The starting design is a 78-residue minibinder with three helices, and its target is an NYN domain-containing protein.

Target sequence: MTSQHELQNTKPRVGIFVDVQNIYYTCRESYGKNFDYNAFWRVMAQQYNIECAFAYAIYRGDEKQSQFQNILRAIGFEVKLKPFIQRRDGSAKGDWDVGITIDMLEHGKNLDKVILLSGDGDFALLLGHLKSQYNVSCDVYGADRLTAEALKQSAEQFHLIDNTFLL

Starting binder sequence: QDDDFDDWADAADLYFQYDQAIDEYRRALRASTNSARRAIIRRIIRLLQQFLTADPPERRRLSRELVRLVEAFRRVRR

All structures and binding outcomes here are computed, and none is measured. The binder's opening loop sets W8 against target V20, Y24, Q65 and F68. Helix 1 lays L14, Q17, Y18 and Y25 along the target's helical stretch from K64 to A74, while binder E24 forms a salt bridge with target R42. Helices 2 and 3 add contacts around target N70 and A74. Each round mutates the baseline, meaning the best design so far.

## Round 1

Binder A21, in helix 1, only grazes target N38 and A74. Does predicted binding survive A21Q intact?

Result: No, it weakens sharply, and the variant has no reliable placement on the target. A longer side chain may be hard to accommodate here in the starting design, which remains the baseline.

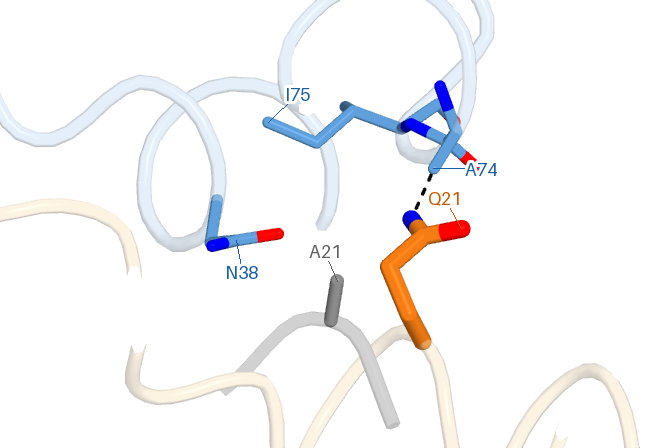
A21Q beside target N38, A74 and I75, with the old side chain gray, the new one orange and target residues blue. Throughout, dashed lines are the polar contacts of just the one model drawn; the text counts only contacts that most of the models share.

## Round 2

Binder A31, late in helix 1, makes no lasting contact with the target. Is A31P predicted to strengthen or weaken binding?

Result: It is predicted to weaken it and is dropped. The proline makes no lasting contact either, but binder R74 loses its contact with target W41. Proline lacks a backbone amide hydrogen and may disturb the helix, affecting the interface indirectly.

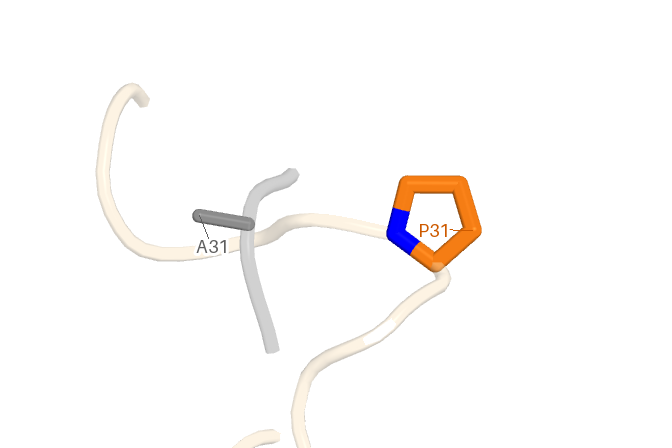
A31P, with the old binder laid onto the new pose and no target residue near enough to draw.

## Round 3

In helix 1, binder Q17 touches target F68, I71 and L167, and its backbone hydrogen-bonds to target N38, which binder Q20 also touches. Binder R59, in helix 3, forms a salt bridge with target E63 and touches target Q67, while tail residue R77 grazes target N49. How should Q17N+Q20M+R59A+R77K rank against the baseline in predicted binding?

Result: Far below it, with no dependable bound arrangement. The baseline stays, and the loss cannot be assigned to any one mutation.

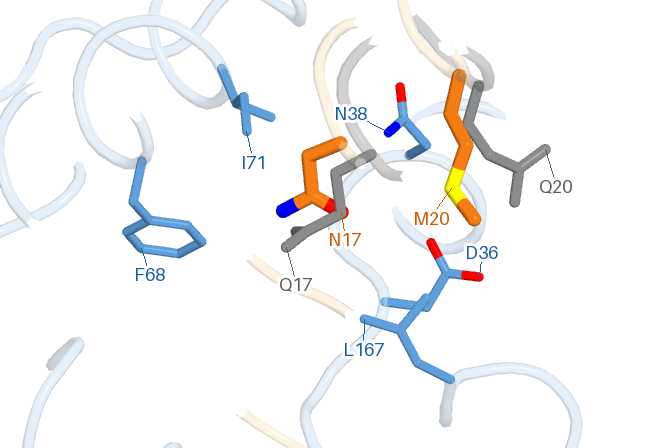
Q17N+Q20M laid onto the earlier pose, near target N38, F68, I71 and L167.

## Round 4

Binder A9, in the opening loop, rests against target K64 and Q65. What consequence does A9Y have for predicted binding?

Result: Essentially none, so the baseline stays. The tyrosine lies against target N34 and F68 instead, and may simply trade one set of contacts for another of similar worth.

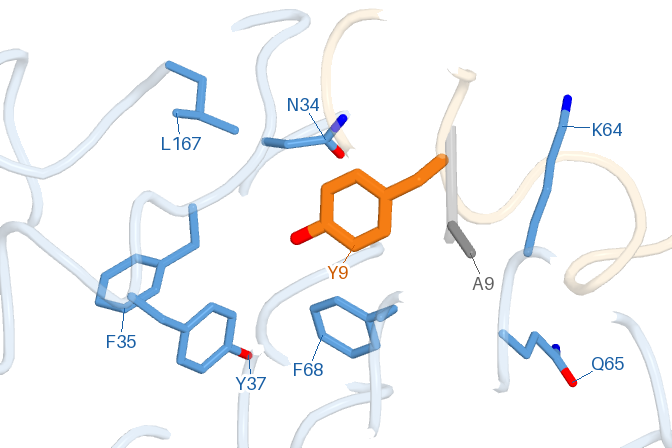
A9Y among target N34, K64, Q65 and F68.

## Round 5

In the binder's opening loop, F5 brushes target Q21, Y25, R60 and Q65, and D6 brushes target R60, D62 and Q65. Binder D13, in helix 1, hydrogen-bonds to target N34 and touches target L167, while binder S32, in a loop, has no regular partner. Does F5L+D6H+D13E+S32N compromise predicted binding?

Result: Yes, severely, and the set is discarded. No trustworthy pose emerges. Lengthening D13 could spoil its hydrogen bond, but the loop mutations could also be responsible.

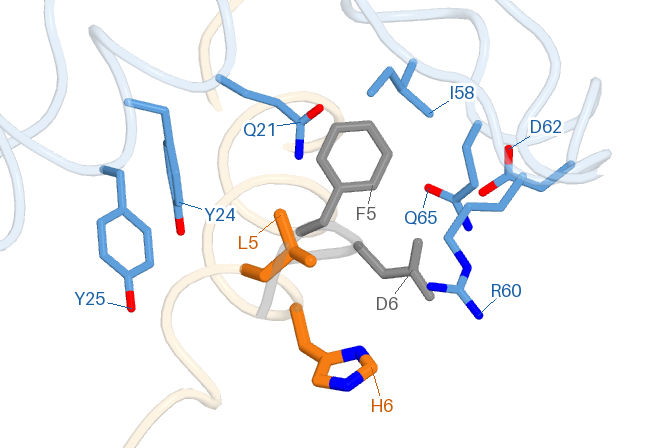
F5L+D6H near target Q21, Y25, R60, D62 and Q65.

## Round 6

Binder L66, in helix 3, sits against target N70 and A74. What does L66I do to predicted binding?

Result: It greatly impairs it, leaving the binder's position uncertain, so leucine stays. Isoleucine is the same size but branches closer to the backbone, which suggests that shape matters here as well as hydrophobicity.

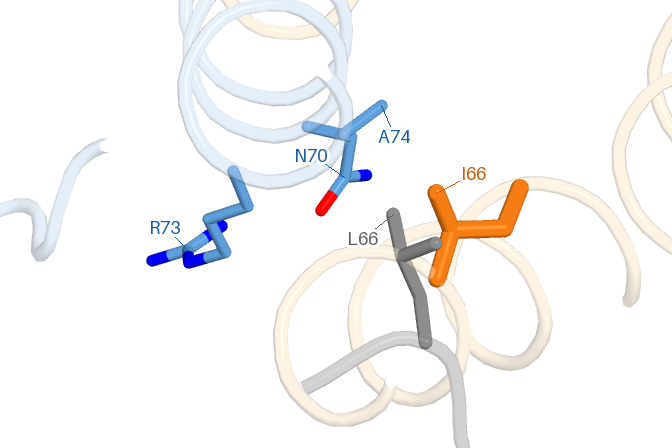
L66I laid onto the earlier pose, beside target N70, R73 and A74.

## Round 7

Binder W8 nestles among target V20, Y24, Q65 and F68. Binder Y18 touches target Q67 and I71 and hydrogen-bonds to the Q67 backbone. In helix 3, R59 meets target E63 and Q67, and L66 meets target N70 and A74. Does predicted binding survive W8Y+Y18E+R59E+L66S intact?

Result: No, it weakens greatly, with no reliable pose, and the baseline holds. Shrinking hydrophobic side chains and placing a negative charge near target E63 are both plausible causes, which this round cannot separate.

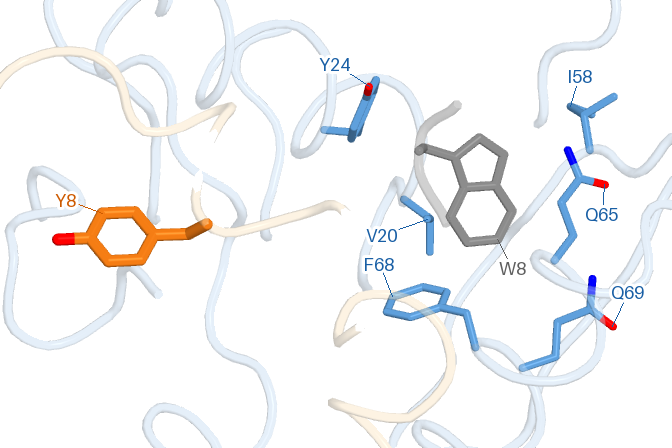
W8Y laid onto the earlier pose, among target V20, Y24, Q65 and F68.

## Round 8

In the binder's opening loop, D4 grazes target Y24, and A9 touches target K64 and Q65. Binder D23, in helix 1, has no regular partner, and binder S63, in helix 3, hydrogen-bonds to target N70. Is D4E+A9Y+D23A+S63E predicted to strengthen or weaken binding?

Result: It is predicted to strengthen it, and all four mutations enter the baseline. Binder Y9 lies against target Y24, N34, F68 and L167 and hydrogen-bonds to the backbone of target F35. Binder E63 touches target N70 and R73, forming a salt bridge with the latter. Binder E4 only brushes target Y25 and R60, and binder A23 remains unengaged. Binder F5 gains contact with target A92, while binder W8 loses target Y24.

The salt bridge and the tyrosine's fit are plausible contributors. However, A9Y alone is neutral in round 4, and none of the other three is tested alone.

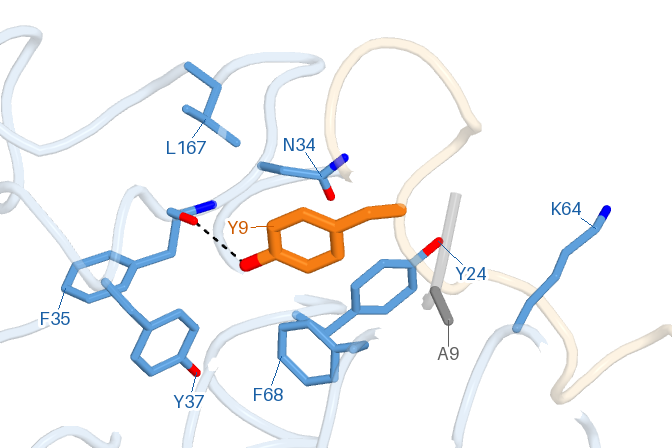
A9Y among target Y24, N34, F35, F68 and L167.

## Round 9

In helix 1, binder Y18 and Y25 hydrogen-bond to the backbones of target Q67 and A74 respectively, and Y18 also touches target I71. Binder P56, in helix 3, touches target E63, while the binder's terminal R78 has no lasting contact. How should Y18F+Y25L+P56Y+R78Q rank against the baseline in predicted binding?

Result: Far below it, without a dependable pose, so the set is dropped. Losing both tyrosine hydroxyls may be costly, though the added bulk at position 56 could also be to blame.

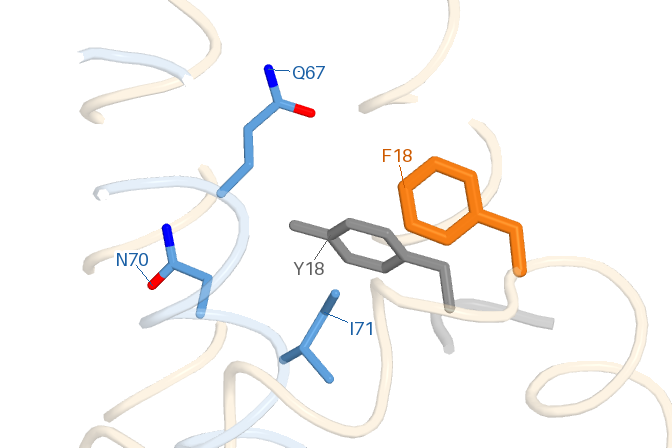
Y18F laid onto the earlier pose, beside target Q67, N70 and I71.

## Round 10

Binder V67, in helix 3, has only glancing contact with target R73. What consequence does V67F have for predicted binding?

Result: It becomes much weaker, so valine stays. The phenylalanine merely brushes target E78. Binder W8 and V70 gain contact with target Y24 and A74 respectively, but binder F5 leaves target F84 and A92, and binder E63 loses its close packing with target R73. The ring may displace its neighbors while adding little itself.

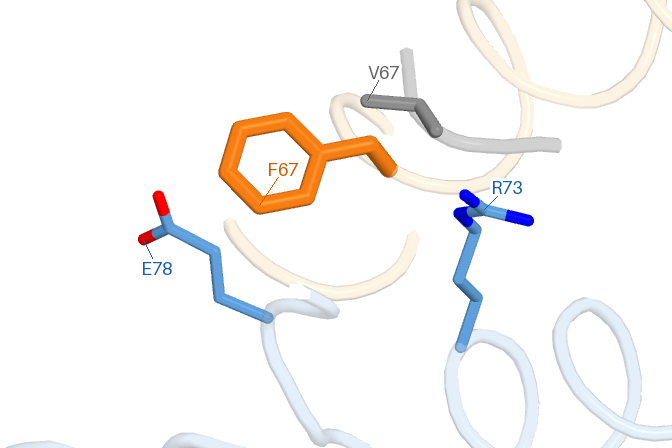
V67F near target R73 and E78.

## Round 11

Binder R59, in helix 3, still forms a salt bridge with target E63 and touches target Q67. Does R59M compromise predicted binding?

Result: No, it is a predicted improvement and joins the baseline. Methionine gives up the salt bridge and rests against target S66 and Q67. A surface charge pair often gains little because water competes for both partners, so a flexible nonpolar chain may serve better. The earlier R59A and R59E come bundled with other mutations and do not test this idea.

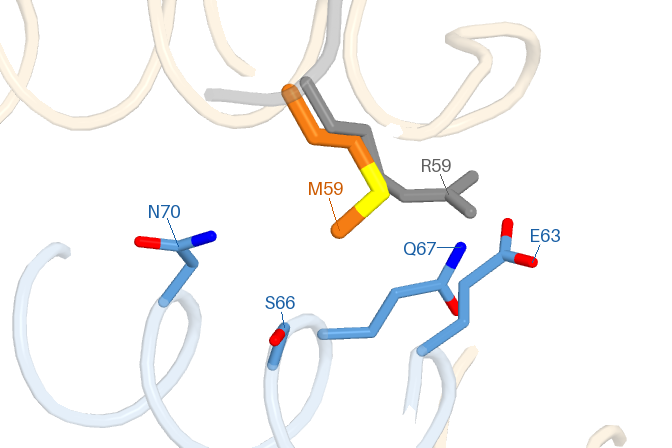
R59M beside target E63, S66, Q67 and N70.

## Round 12

In the current baseline, binder A21 in helix 1 just grazes target N38. What does A21Q do to predicted binding in this setting?

Result: It impairs it, and alanine stays. The glutamine hydrogen-bonds to target N38 and the target A74 backbone, and touches target I71, A74 and I75. Binder Y18 gains packing against target Q67, while binder P56 loses target E63. The added contacts do not explain the decline, although stripping water from a polar amide may carry a cost.

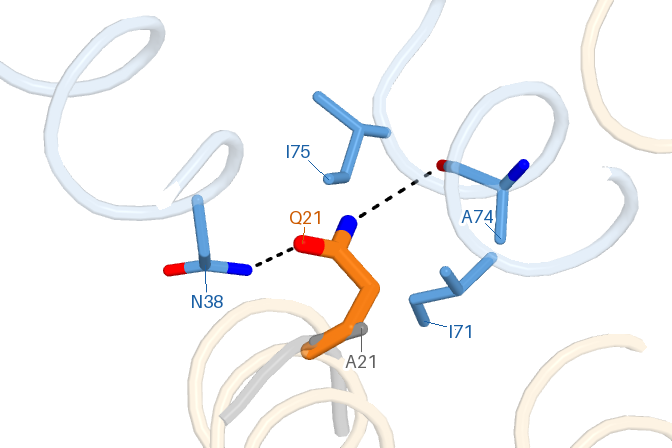
A21Q among target N38, I71, A74 and I75.

## Round 13

Binder Q1, at the tip of the opening loop, has no regular partner on the target. Does predicted binding survive Q1N intact?

Result: Yes, it is about the same, and the baseline keeps Q1. Asparagine finds no partner either, as expected of a conservative swap outside the interface.

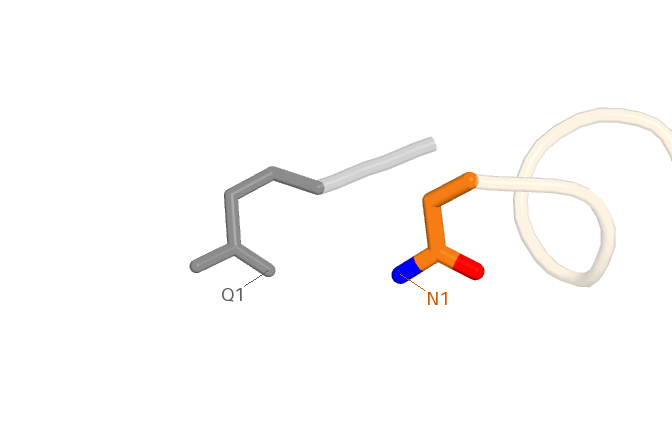
Q1N, with the old binder laid onto the new pose and no target residue near enough to draw.

## Round 14

Binder F16, in helix 1, touches target L167. In helix 3, binder E63 touches target N70 and pairs with target R73, and binder V70 brushes target R73, A74 and G76. Binder R74 touches target W41 and hydrogen-bonds to the target I50 backbone. Is F16Y+E63R+V70A+R74K predicted to strengthen or weaken binding?

Result: It is predicted to weaken it greatly, with no reliable placement, and is discarded. E63R would turn attraction to target R73 into repulsion, a plausible cause that this round does not isolate.

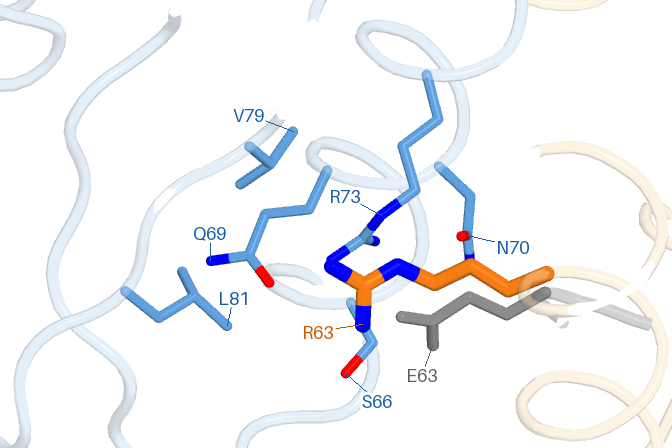
E63R laid onto the earlier pose, near target S66, Q69, N70 and R73.

## Round 15

Binder Q17, in helix 1, now touches target I71 and L167, with its backbone hydrogen-bonded to target N38. How should Q17M rank against the baseline in predicted binding?

Result: Above it, so Q17M is carried forward. Methionine keeps those contacts and adds target Y37. Binder W8 gains packing against target V20, Q21 and Y24, while binder L14 and P56 lose target Q67 and E63 respectively. A nonpolar chain of similar length probably suits this hydrophobic patch better, and the backbone hydrogen bond does not require glutamine.

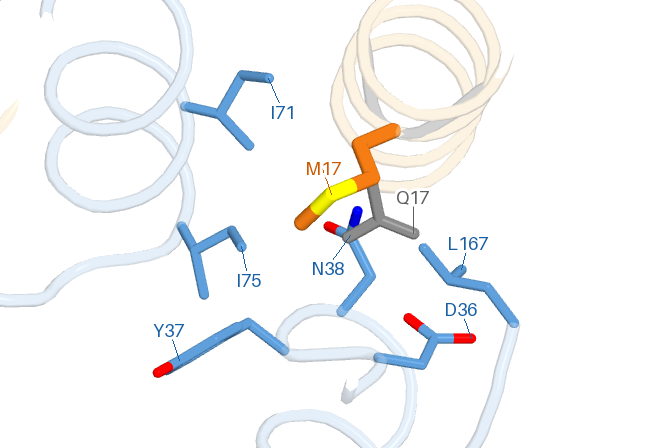
Q17M among target Y37, N38, I71 and L167.

## Round 16

Binder F5, in the opening loop, has no lasting target contact in this baseline. What consequence does F5Y have for predicted binding?

Result: Essentially none, and F5 stays. The tyrosine is likewise unengaged, so its hydroxyl probably faces water.

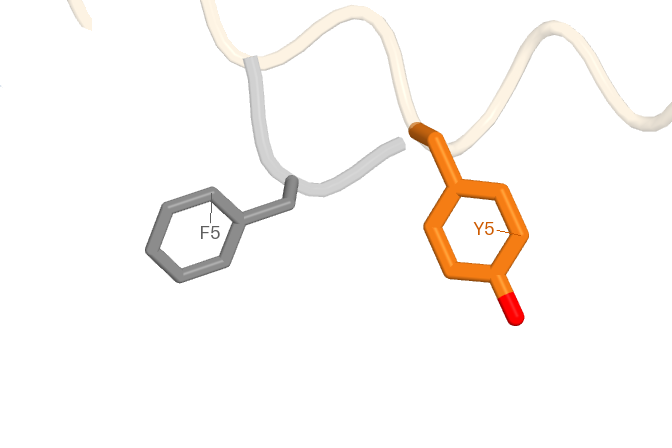
F5Y, with the old binder laid onto the new pose and no target residue near enough to draw.

## Round 17

Binder A21, now one helical turn from M17, still only grazes target N38. Does A21Q compromise predicted binding relative to this baseline?

Result: No, it roughly matches it, and alanine is retained. Glutamine again hydrogen-bonds to target N38 and the target A74 backbone and touches target I71, A74 and I75. Binder L14 trades target I71 for Q67. Only Q17M separates this variant from that of round 12, so the nearby methionine may make glutamine easier to accommodate.

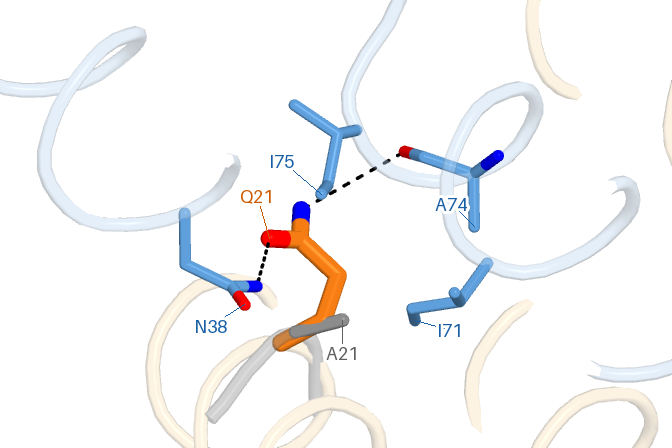
A21Q beside target N38, I71, A74 and I75.

## The final design and what the target wants

The best design is the baseline set in round 15, carrying D4E+A9Y+Q17M+D23A+R59M+S63E. It is predicted to bind far better than the start, with a confidently modelled interface.

Final binder sequence: QDDEFDDWYDAADLYFMYDQAIAEYRRALRASTNSARRAIIRRIIRLLQQFLTADPPEMRRLERELVRLVEAFRRVRR

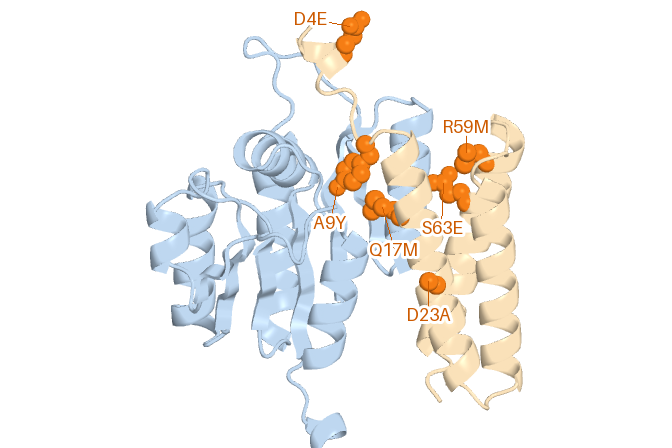
The whole final complex, with the target pale blue, the binder pale orange and side chains that differ from the start as orange spheres.

The predictions favor methionine at binder position 17, against target Y37, I71 and L167, and at position 59, against target Q67. Each helps as a single mutation. They also favor leucine at binder position 66, over target N70 and A74.

Other features of the favored interface rest on contacts and grouped mutations. Aromatic binder W8 and Y9 cover target Y24 and F68, while hydrophobic L14 and F16 meet target I71 and L167 respectively. Binder Y18 and Y25 hydrogen-bond to the target backbone, and acidic binder D13, E24 and E63 pair with target N34, R42 and R73 respectively.

The predictions disfavor isoleucine at binder position 66, a bulky ring at 67 and proline at 31. Alanine suffices at 21, where glutamine ranges from very harmful to neutral depending on the surrounding design, so extra contacts alone do not guarantee better predicted binding.